# Nanobody design against bacterial 5-hydroxyisourate hydrolase

Target, 5-hydroxyisourate hydrolase: MSGITTHVLDTAKGKPGKGIQVTLEKKSGNEYQRIGGGKTNDDGRLPGLLADDHELESGIYRISFDTGSYYKSEGLKCFYPEASIVFEIENPTEHFHVPLLISGYGYSTYRGS

Starting nanobody, numbered sequentially along the chain: QVQLQESGGGLVQAGGSLRLSCAASGTGFRIIEMGWYRQAPGKEREFVAAIHSNGFPVYADSVKGRFTISRDNAKNTVYLQMNSLKPEDTAVYYCAVDAVPRSTRREDYYWGQGTQVTVSS

The two are predicted to dock like this:
């Protein structure tokens, strides 16, 4: 389990956002490089977001969620084909929980830990 | 190892209230998120509410304004105050906890055994 985790919740439907493709990247110079990802499980969580042995570093990260495909699979329209959130880690020994609350007309994120 | 104990379920008439509790016990862990899910017979498990270590609450739209989630960090306990209960709220309610052992940075997920809530018309 890594120091960066997420949890996707569809608050409009009252259920986890399962099966959402998540991509985690770290900024290196002017470019982002993929360091993790996968699809959320039935509970809307992704325990394999980063490899268990991944050593976090301070820096700028981007987490992206394929919200468009999720809503399409639910038979609904979504204004947001994806949701991307950039955040900064200053102390890599901490744990960072970055959840996504989603509906078809908005989304929210916050630092949960 | 985190152990969860739910309580507070029962039978109540429509319009009534119940308060659920879930205590997380064990040593050497930090709780990140605590929450409640429910499952009615023959239906998928449904998200109800969650609250993070910073106190930020999240609710499913179907319970907003009727249910209030809160936590006592000193006791590692989450509460769900359920007001204006409806027959549609009848379900087994499960506590869910995300925790990180202090010795590692690995987040683990824990589920309670469930507590029955029955709302009669």
């Amino acid at each position: 389990m890594s120091g960066i985790t997420t949890h996707v919740l569809d608050t409009a439907k009252g259920k986890p956002g399962k099966g959402i493709q998540v991509t985690l990247e770290k900024k290196s110079g002017n470019e982002y490089q993929r360091i993790g990802g996968g699809k959320t499980n039935d509970d809307g969580r992704l325990p394999g977001l980063l490899a268990d042995d991944h050593e976090l570093e301070s820096g700028i990260y981007r987490i992206s969620f394929d919200t468009g495909s999720y809503y399409k699979s639910e038979g609904l329209k979504c204004f947001y084909p994806e949701a991307s959130i950039v955040f900064e880690i200053e102390n890599p020994t901490e744990h960072f929980h970055v959840p996504l609350l989603i509906s078809g007309y908005g989304y929210s994120t916050y630092r949960g830990s | 190892q985190v152990q969860l104990q739910e309580s507070g379920g029962g039978l109540v008439q429509a319009g009534g209230s119940l308060r659920l509790s879930c205590a997380a016990s064990g040593t050497g862990f930090r709780i990140i998120e605590m929450g409640w899910y429910r499952q009615a017979p023959g239906k998928e498990r449904e998200f109800v509410a969650a609250i993070h270590s910073n106190g930020f609450p999240v609710y499913a739209d179907s319970v907003k304004g009727r249910f209030t989630i809160s936590r006592d960090n000193a006791k590692n306990t989450v509460y769900l105050q359920m007001n204006s209960l409806k027959p549609e709220d009848t379900a087994v309610y499960y506590c869910a906890v995300d925790a990180v052992p202090r010795s590692t940075r690995r987040e683990d997920y824990y589920w309670g055994q469930g507590t029955q809530v029955t709302v009669s018309s």

All structures and outcomes here are computational predictions, untested by experiment.

1. Glu33Pro + Phe56Ile alters the starting nanobody, the first reference. In CDR1, Glu33 hydrogen-bonds to target His7 and forms a salt bridge with target Arg45; in CDR2, Phe56 rests against target Tyr110. The predicted effect on binding is unfavorable. The variant cannot be placed reliably on the target, possibly because proline cannot supply either of glutamate's polar interactions.

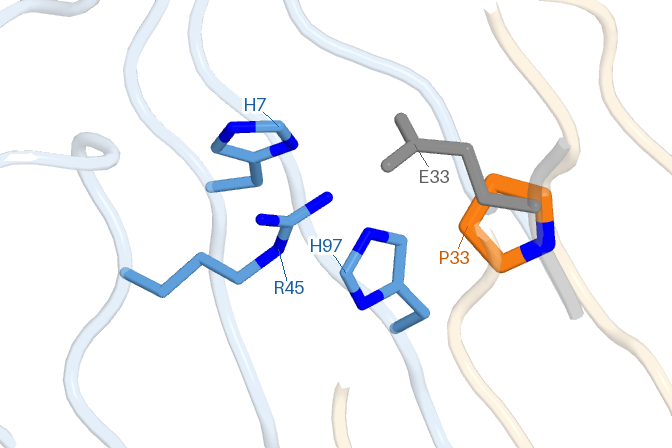
Glu33Pro, overlaid on the reference pose, near target His7, Arg45 and His97, with the old side chain gray, the new one orange and target residues blue. Each close-up shows one of several predicted models, with close polar atoms joined by dashes; the text counts only contacts that most of the models share.

2. Phe56Ile + Tyr109Val replaces the ring against target Tyr110 and a CDR3 ring touching target Arg45 and Pro47. After these substitutions, the binder is predicted to bind tighter, and the variant becomes the reference. Ile56 still meets Tyr110, Val109 keeps only Arg45, and binder Asn54 gains contact with target Gly112. Smaller hydrophobic residues seem sufficient here, which also points to Pro33 as the problem in variant 1.

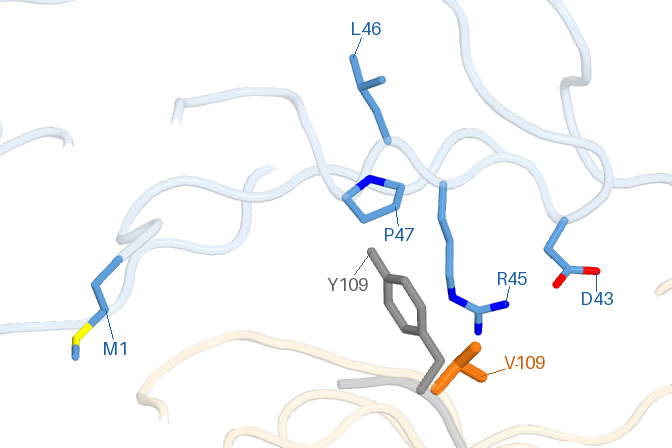
Tyr109Val near target Asp43, Arg45 and Pro47.

3. Arg105Ser + Arg106Tyr removes two CDR3 arginines, the first touching target Met1 and the second salt-bridged to target Asp52. The predicted outcome is a loss of binding. Ser105 still reaches Met1, but Tyr106 only grazes Asp52. Losing the charge pair is a plausible cause.

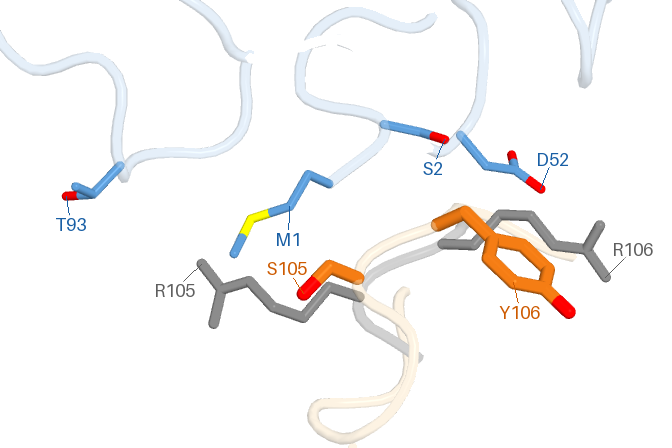
Arg105Ser + Arg106Tyr near target Met1, Ser2 and Asp52.

4. Thr104Gly + Asp108Glu changes two CDR3 residues with no consistent target contact. The computed call is favorable, and this is the new reference. Gly104 merely brushes target Met1 and Glu108 makes no lasting contact, but binder Arg105 now lies against target Asp52 and hydrogen-bonds to its backbone. Glycine's flexibility may let the loop settle, though either substitution could be responsible.

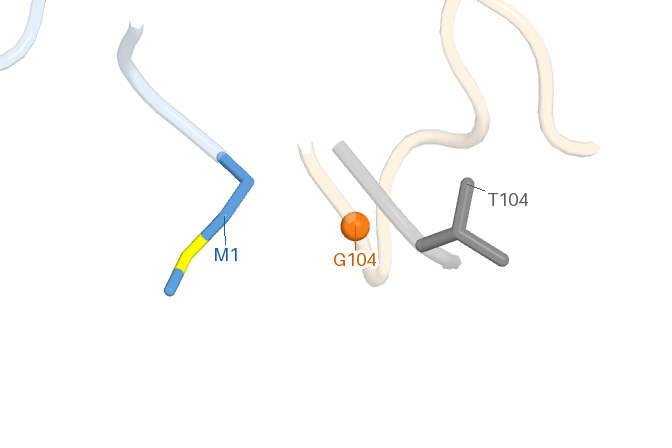
Thr104Gly near target Met1.

5. His52Ser + Val58Glu acts on CDR2. His52 touches target His97, Pro99, Tyr110 and Gly112 and hydrogen-bonds to Tyr110, while Val58 touches target Leu101. With this pair, the binder is expected to bind more loosely. Ser52 contacts only Gly112, bonding to its backbone, and Glu58 keeps Leu101 and bonds to Tyr110. Binder Glu33 gains a hydrogen bond to His97, while Arg105 loses its bond to target Asp52. The new bonds probably cannot offset losing a ring and putting a charge beside leucine.

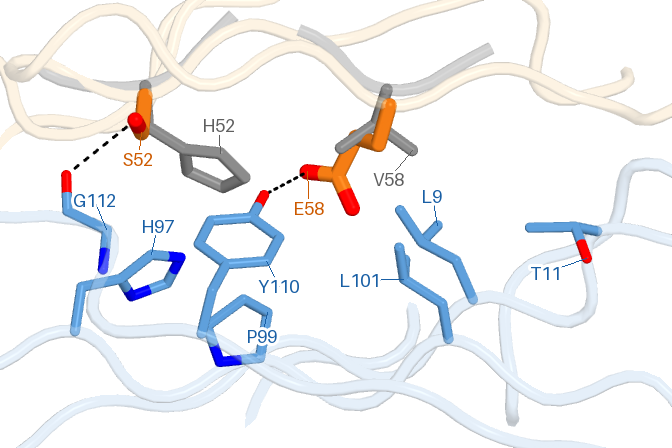
His52Ser + Val58Glu near target His97, Pro99, Leu101, Tyr110 and Gly112.

6. His52Phe changes that same histidine alone, between target His97, Pro99, Tyr110 and Gly112. The modelled outcome is a gain in binding, and the variant becomes the reference. Phe52 gives up Tyr110 but keeps the other three, and binder Glu33 adds a hydrogen bond to His97. A nonpolar ring appears to suit this surface, where histidine's hydrogen bond is dispensable.

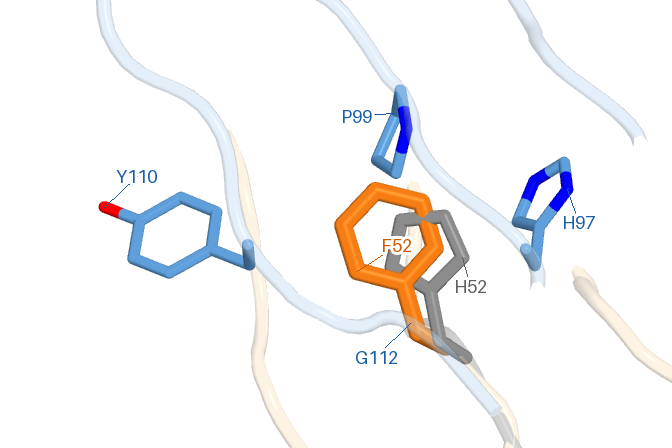
His52Phe among target His97, Pro99, Tyr110 and Gly112.

7. Phe52Val + Arg105Tyr replaces the new ring and an arginine that now touches target Leu50 and Asp52 and bonds to the backbone of target Ala51 and His54. The predicted call is strongly unfavorable. Val52 contacts Tyr110 and Gly112 but loses target His97 and Pro99. Tyr105 meets target Ser2, Gly3, Asp52 and His54, bonding to Ser2 and His54, while binder Arg106 loses its salt bridge to Asp52. Both the smaller side chain at 52 and the broken charge pair may contribute.

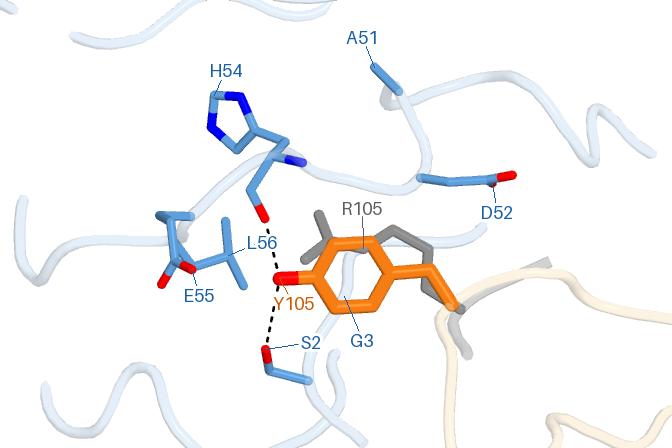
Arg105Tyr near target Ser2, Gly3, Ala51, Asp52 and His54.

8. Val100Ile + Pro101Leu alters CDR3 residues that only skim target His95 and Met1, respectively. Afterward, the binder is predicted to bind much as before, so the reference stays. Ile100 sits more fully against His95, Leu101 has no stable contact, and binder Glu107 gains target Thr5. These positions seem peripheral, although opposing effects could cancel.

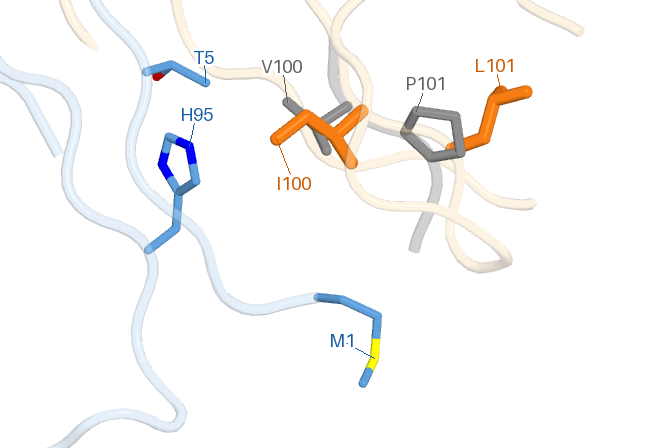
Val100Ile + Pro101Leu near target Met1, Thr5 and His95.

9. Glu33Tyr + Phe52Trp enlarges two residues. Glu33 bonds to target His7, His97 and Arg45, and Phe52 covers target His97, Pro99 and Gly112. The expected outcome is a large loss of binding. Tyr33 only leans on His7, while Trp52 keeps the ring's contacts, adds target Tyr110 and hydrogen-bonds to His97. Contacts shift elsewhere too, with binder Asn54, Asp61 and Arg105 each losing one. The loss of Glu33's polar network is a likely cause, and crowding may add to it.

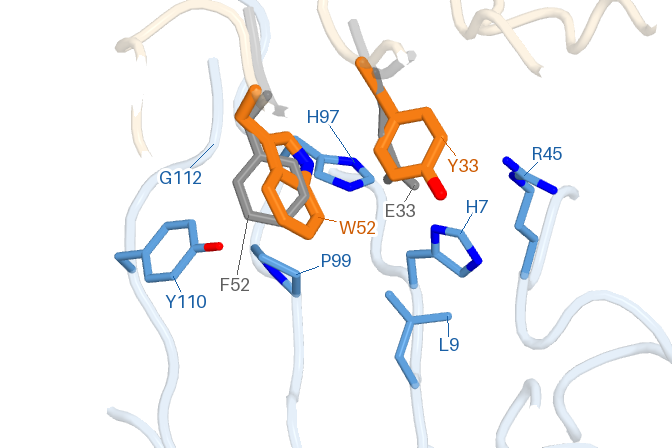
Glu33Tyr + Phe52Trp near target His7, Arg45, His97, Pro99 and Tyr110.

10. Phe52Tyr + Tyr59Arg adds a hydroxyl to the ring over target His97, Pro99 and Gly112, and replaces a CDR2 residue grazing target Thr11. The computed effect on binding is unfavorable. Both positions keep their contacts, but binder Glu33 loses its salt bridge to target Arg45. That loss may explain the result, though it cannot be assigned to either substitution.

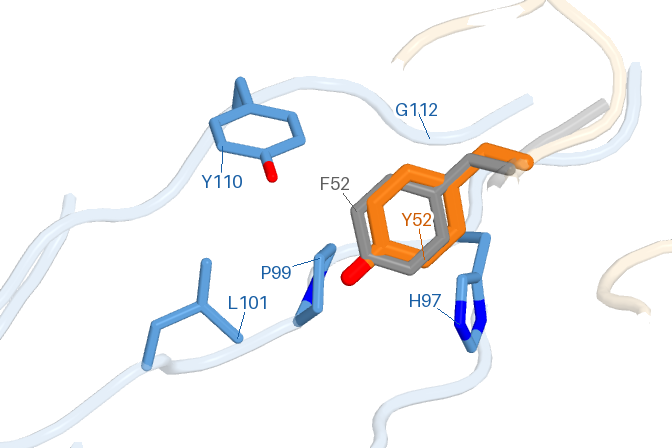
Phe52Tyr near target His97, Pro99, Leu101, Tyr110 and Gly112.

11. Ile56Val shortens the side chain resting on target Tyr110. After this substitution, the binder is expected to bind about as well, and Ile56 is retained. Val56 makes the same contact, suggesting that the extra carbon adds little.

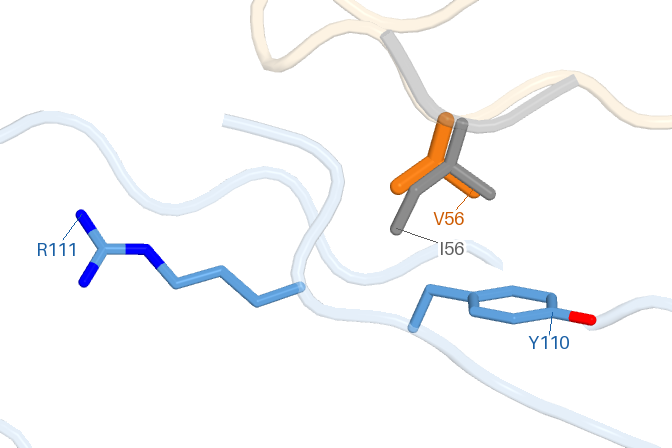
Ile56Val beside target Tyr110 and Arg111.

12. Arg102Trp + Gly104Asn changes two CDR3 residues in faint contact with target Met1. The predicted outcome is weaker binding. Trp102 lies against Met1 and Asn104 brushes target Asp52, but binder Arg105 loses its bond to the backbone of target Ala51. As in variant 4, loop shape may matter more than direct contact here.

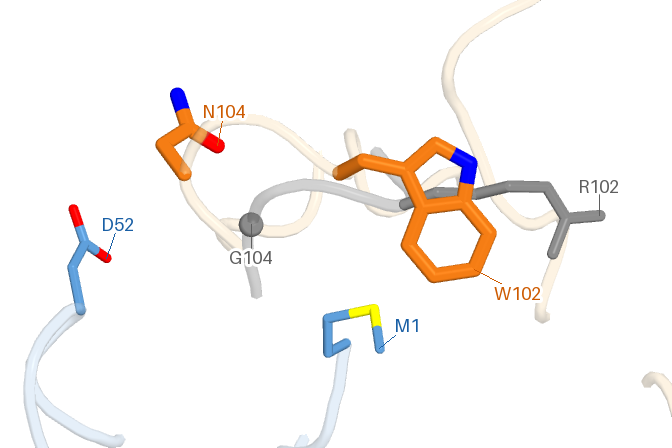
Arg102Trp + Gly104Asn near target Met1 and Asp52.

13. Ser53Arg + Tyr59Phe acts on CDR2, where Ser53 bonds to the backbone of target Gly112 through both its main chain and its hydroxyl, and Tyr59 skims target Thr11. The modelled call is unfavorable. Arg53 keeps only the main-chain bond, Phe59 still skims Thr11, and the salt bridge from binder Glu33 to target Arg45 disappears. Serine's hydroxyl probably helps. Both variants that replace Tyr59 lose this bridge, hinting at an indirect role for the tyrosine.

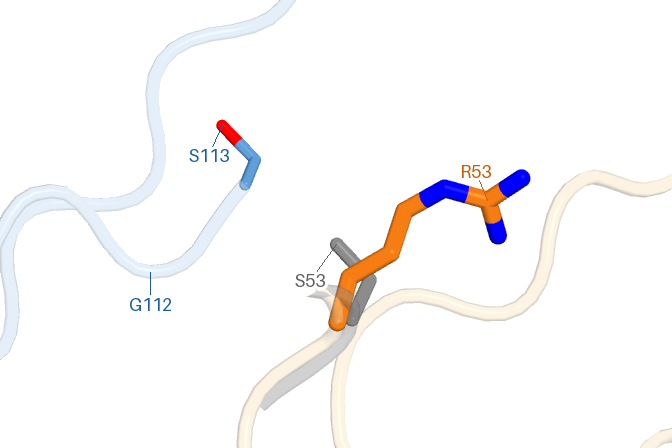
Ser53Arg beside target Gly112 and Ser113.

14. Ile32Leu + Glu107Leu replaces a CDR1 residue touching target His97 and a CDR3 residue salt-bridged to target Arg45. With these substitutions, the binder is predicted to bind more loosely. Leu32 shifts to target His95, and Leu107 touches target Thr5 and Arg45 but cannot pair with the charge. Binder Arg105 also loses its bond to target Ala51, and Arg106 sits less closely against target Asp52. The missing salt bridge is a plausible contributor.

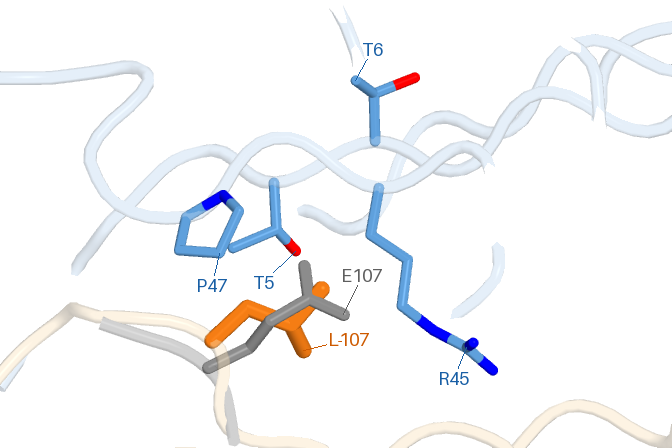
Glu107Leu near target Thr5, Arg45 and Pro47.

15. Asp98Trp alone replaces another CDR3 residue salt-bridged to target Arg45. The computed outcome is a large loss of binding. Trp98 still touches Arg45, but the bridge is gone and binder Val109 loses its contact with that arginine. The site apparently needs a compact acid, though lost charge and added bulk cannot be separated.

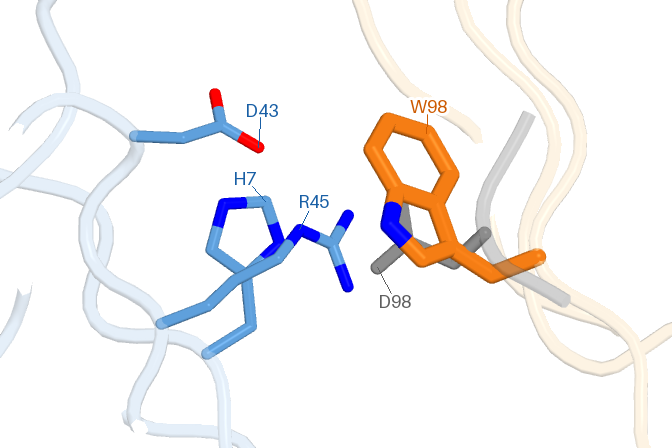
Asp98Trp near target His7, Asp43 and Arg45.

16. Phe52Arg + Gly104Pro replaces the ring over target His97, Pro99 and Gly112 and the glycine brushing target Met1. The predicted call is strongly unfavorable. No dependable binding pose emerges, so new contacts cannot be read. A charge at the ring's site or a stiffened CDR3 could each be responsible.

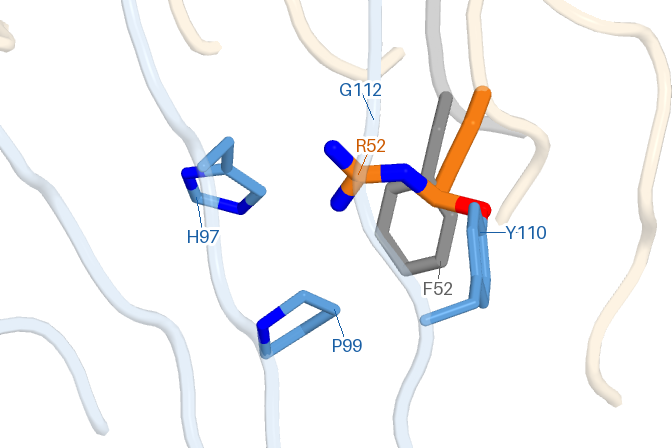
Phe52Arg near target His97, Pro99, Tyr110 and Gly112.

The best design is variant 6, carrying His52Phe + Phe56Ile + Thr104Gly + Asp108Glu + Tyr109Val. It is predicted to bind far better than the starting nanobody, with a confidently modelled interface.

Final nanobody: QVQLQESGGGLVQAGGSLRLSCAASGTGFRIIEMGWYRQAPGKEREFVAAIFSNGIPVYADSVKGRFTISRDNAKNTVYLQMNSLKPEDTAVYYCAVDAVPRSGRREEVYWGQGTQVTVSS

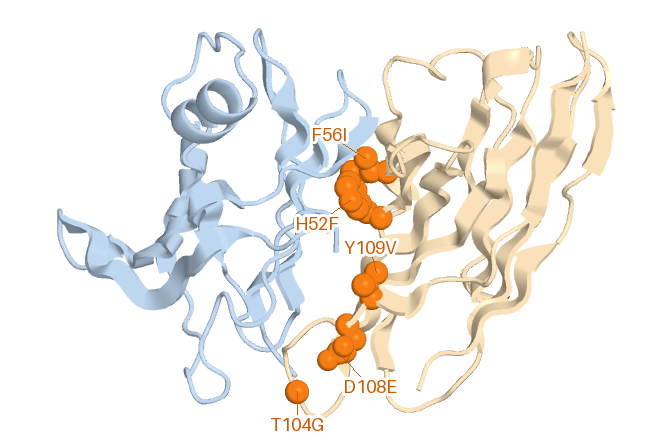
The final complex, with the target pale blue, the binder pale orange and side chains that differ from the start as orange spheres.

The predictions favor acidic binder residues around target Arg45: Glu33, which also bonds to target His7 and His97, along with Asp98 and Glu107. They favor arginines at binder positions 105 and 106 for the target loop around Asp52, with a flexible Gly104 beside them.

In CDR2, the preferred residues are phenylalanine at 52 over target His97 and Pro99, serine at 53 against the target Gly112 backbone, isoleucine or valine at 56 on target Tyr110, and valine at 58 on target Leu101. Framework Phe47 and Asp61, never varied, add backbone hydrogen bonds to target Gly14 and Thr11.

The predictions argue against trading salt bridges for bulky uncharged side chains, stiffening the CDR3 loop at 104, or replacing Phe52 or Tyr59. Most of this evidence comes from paired substitutions; the effects isolated by single ones are the benefit of His52Phe, the tolerance of Ile56Val and the cost of Asp98Trp.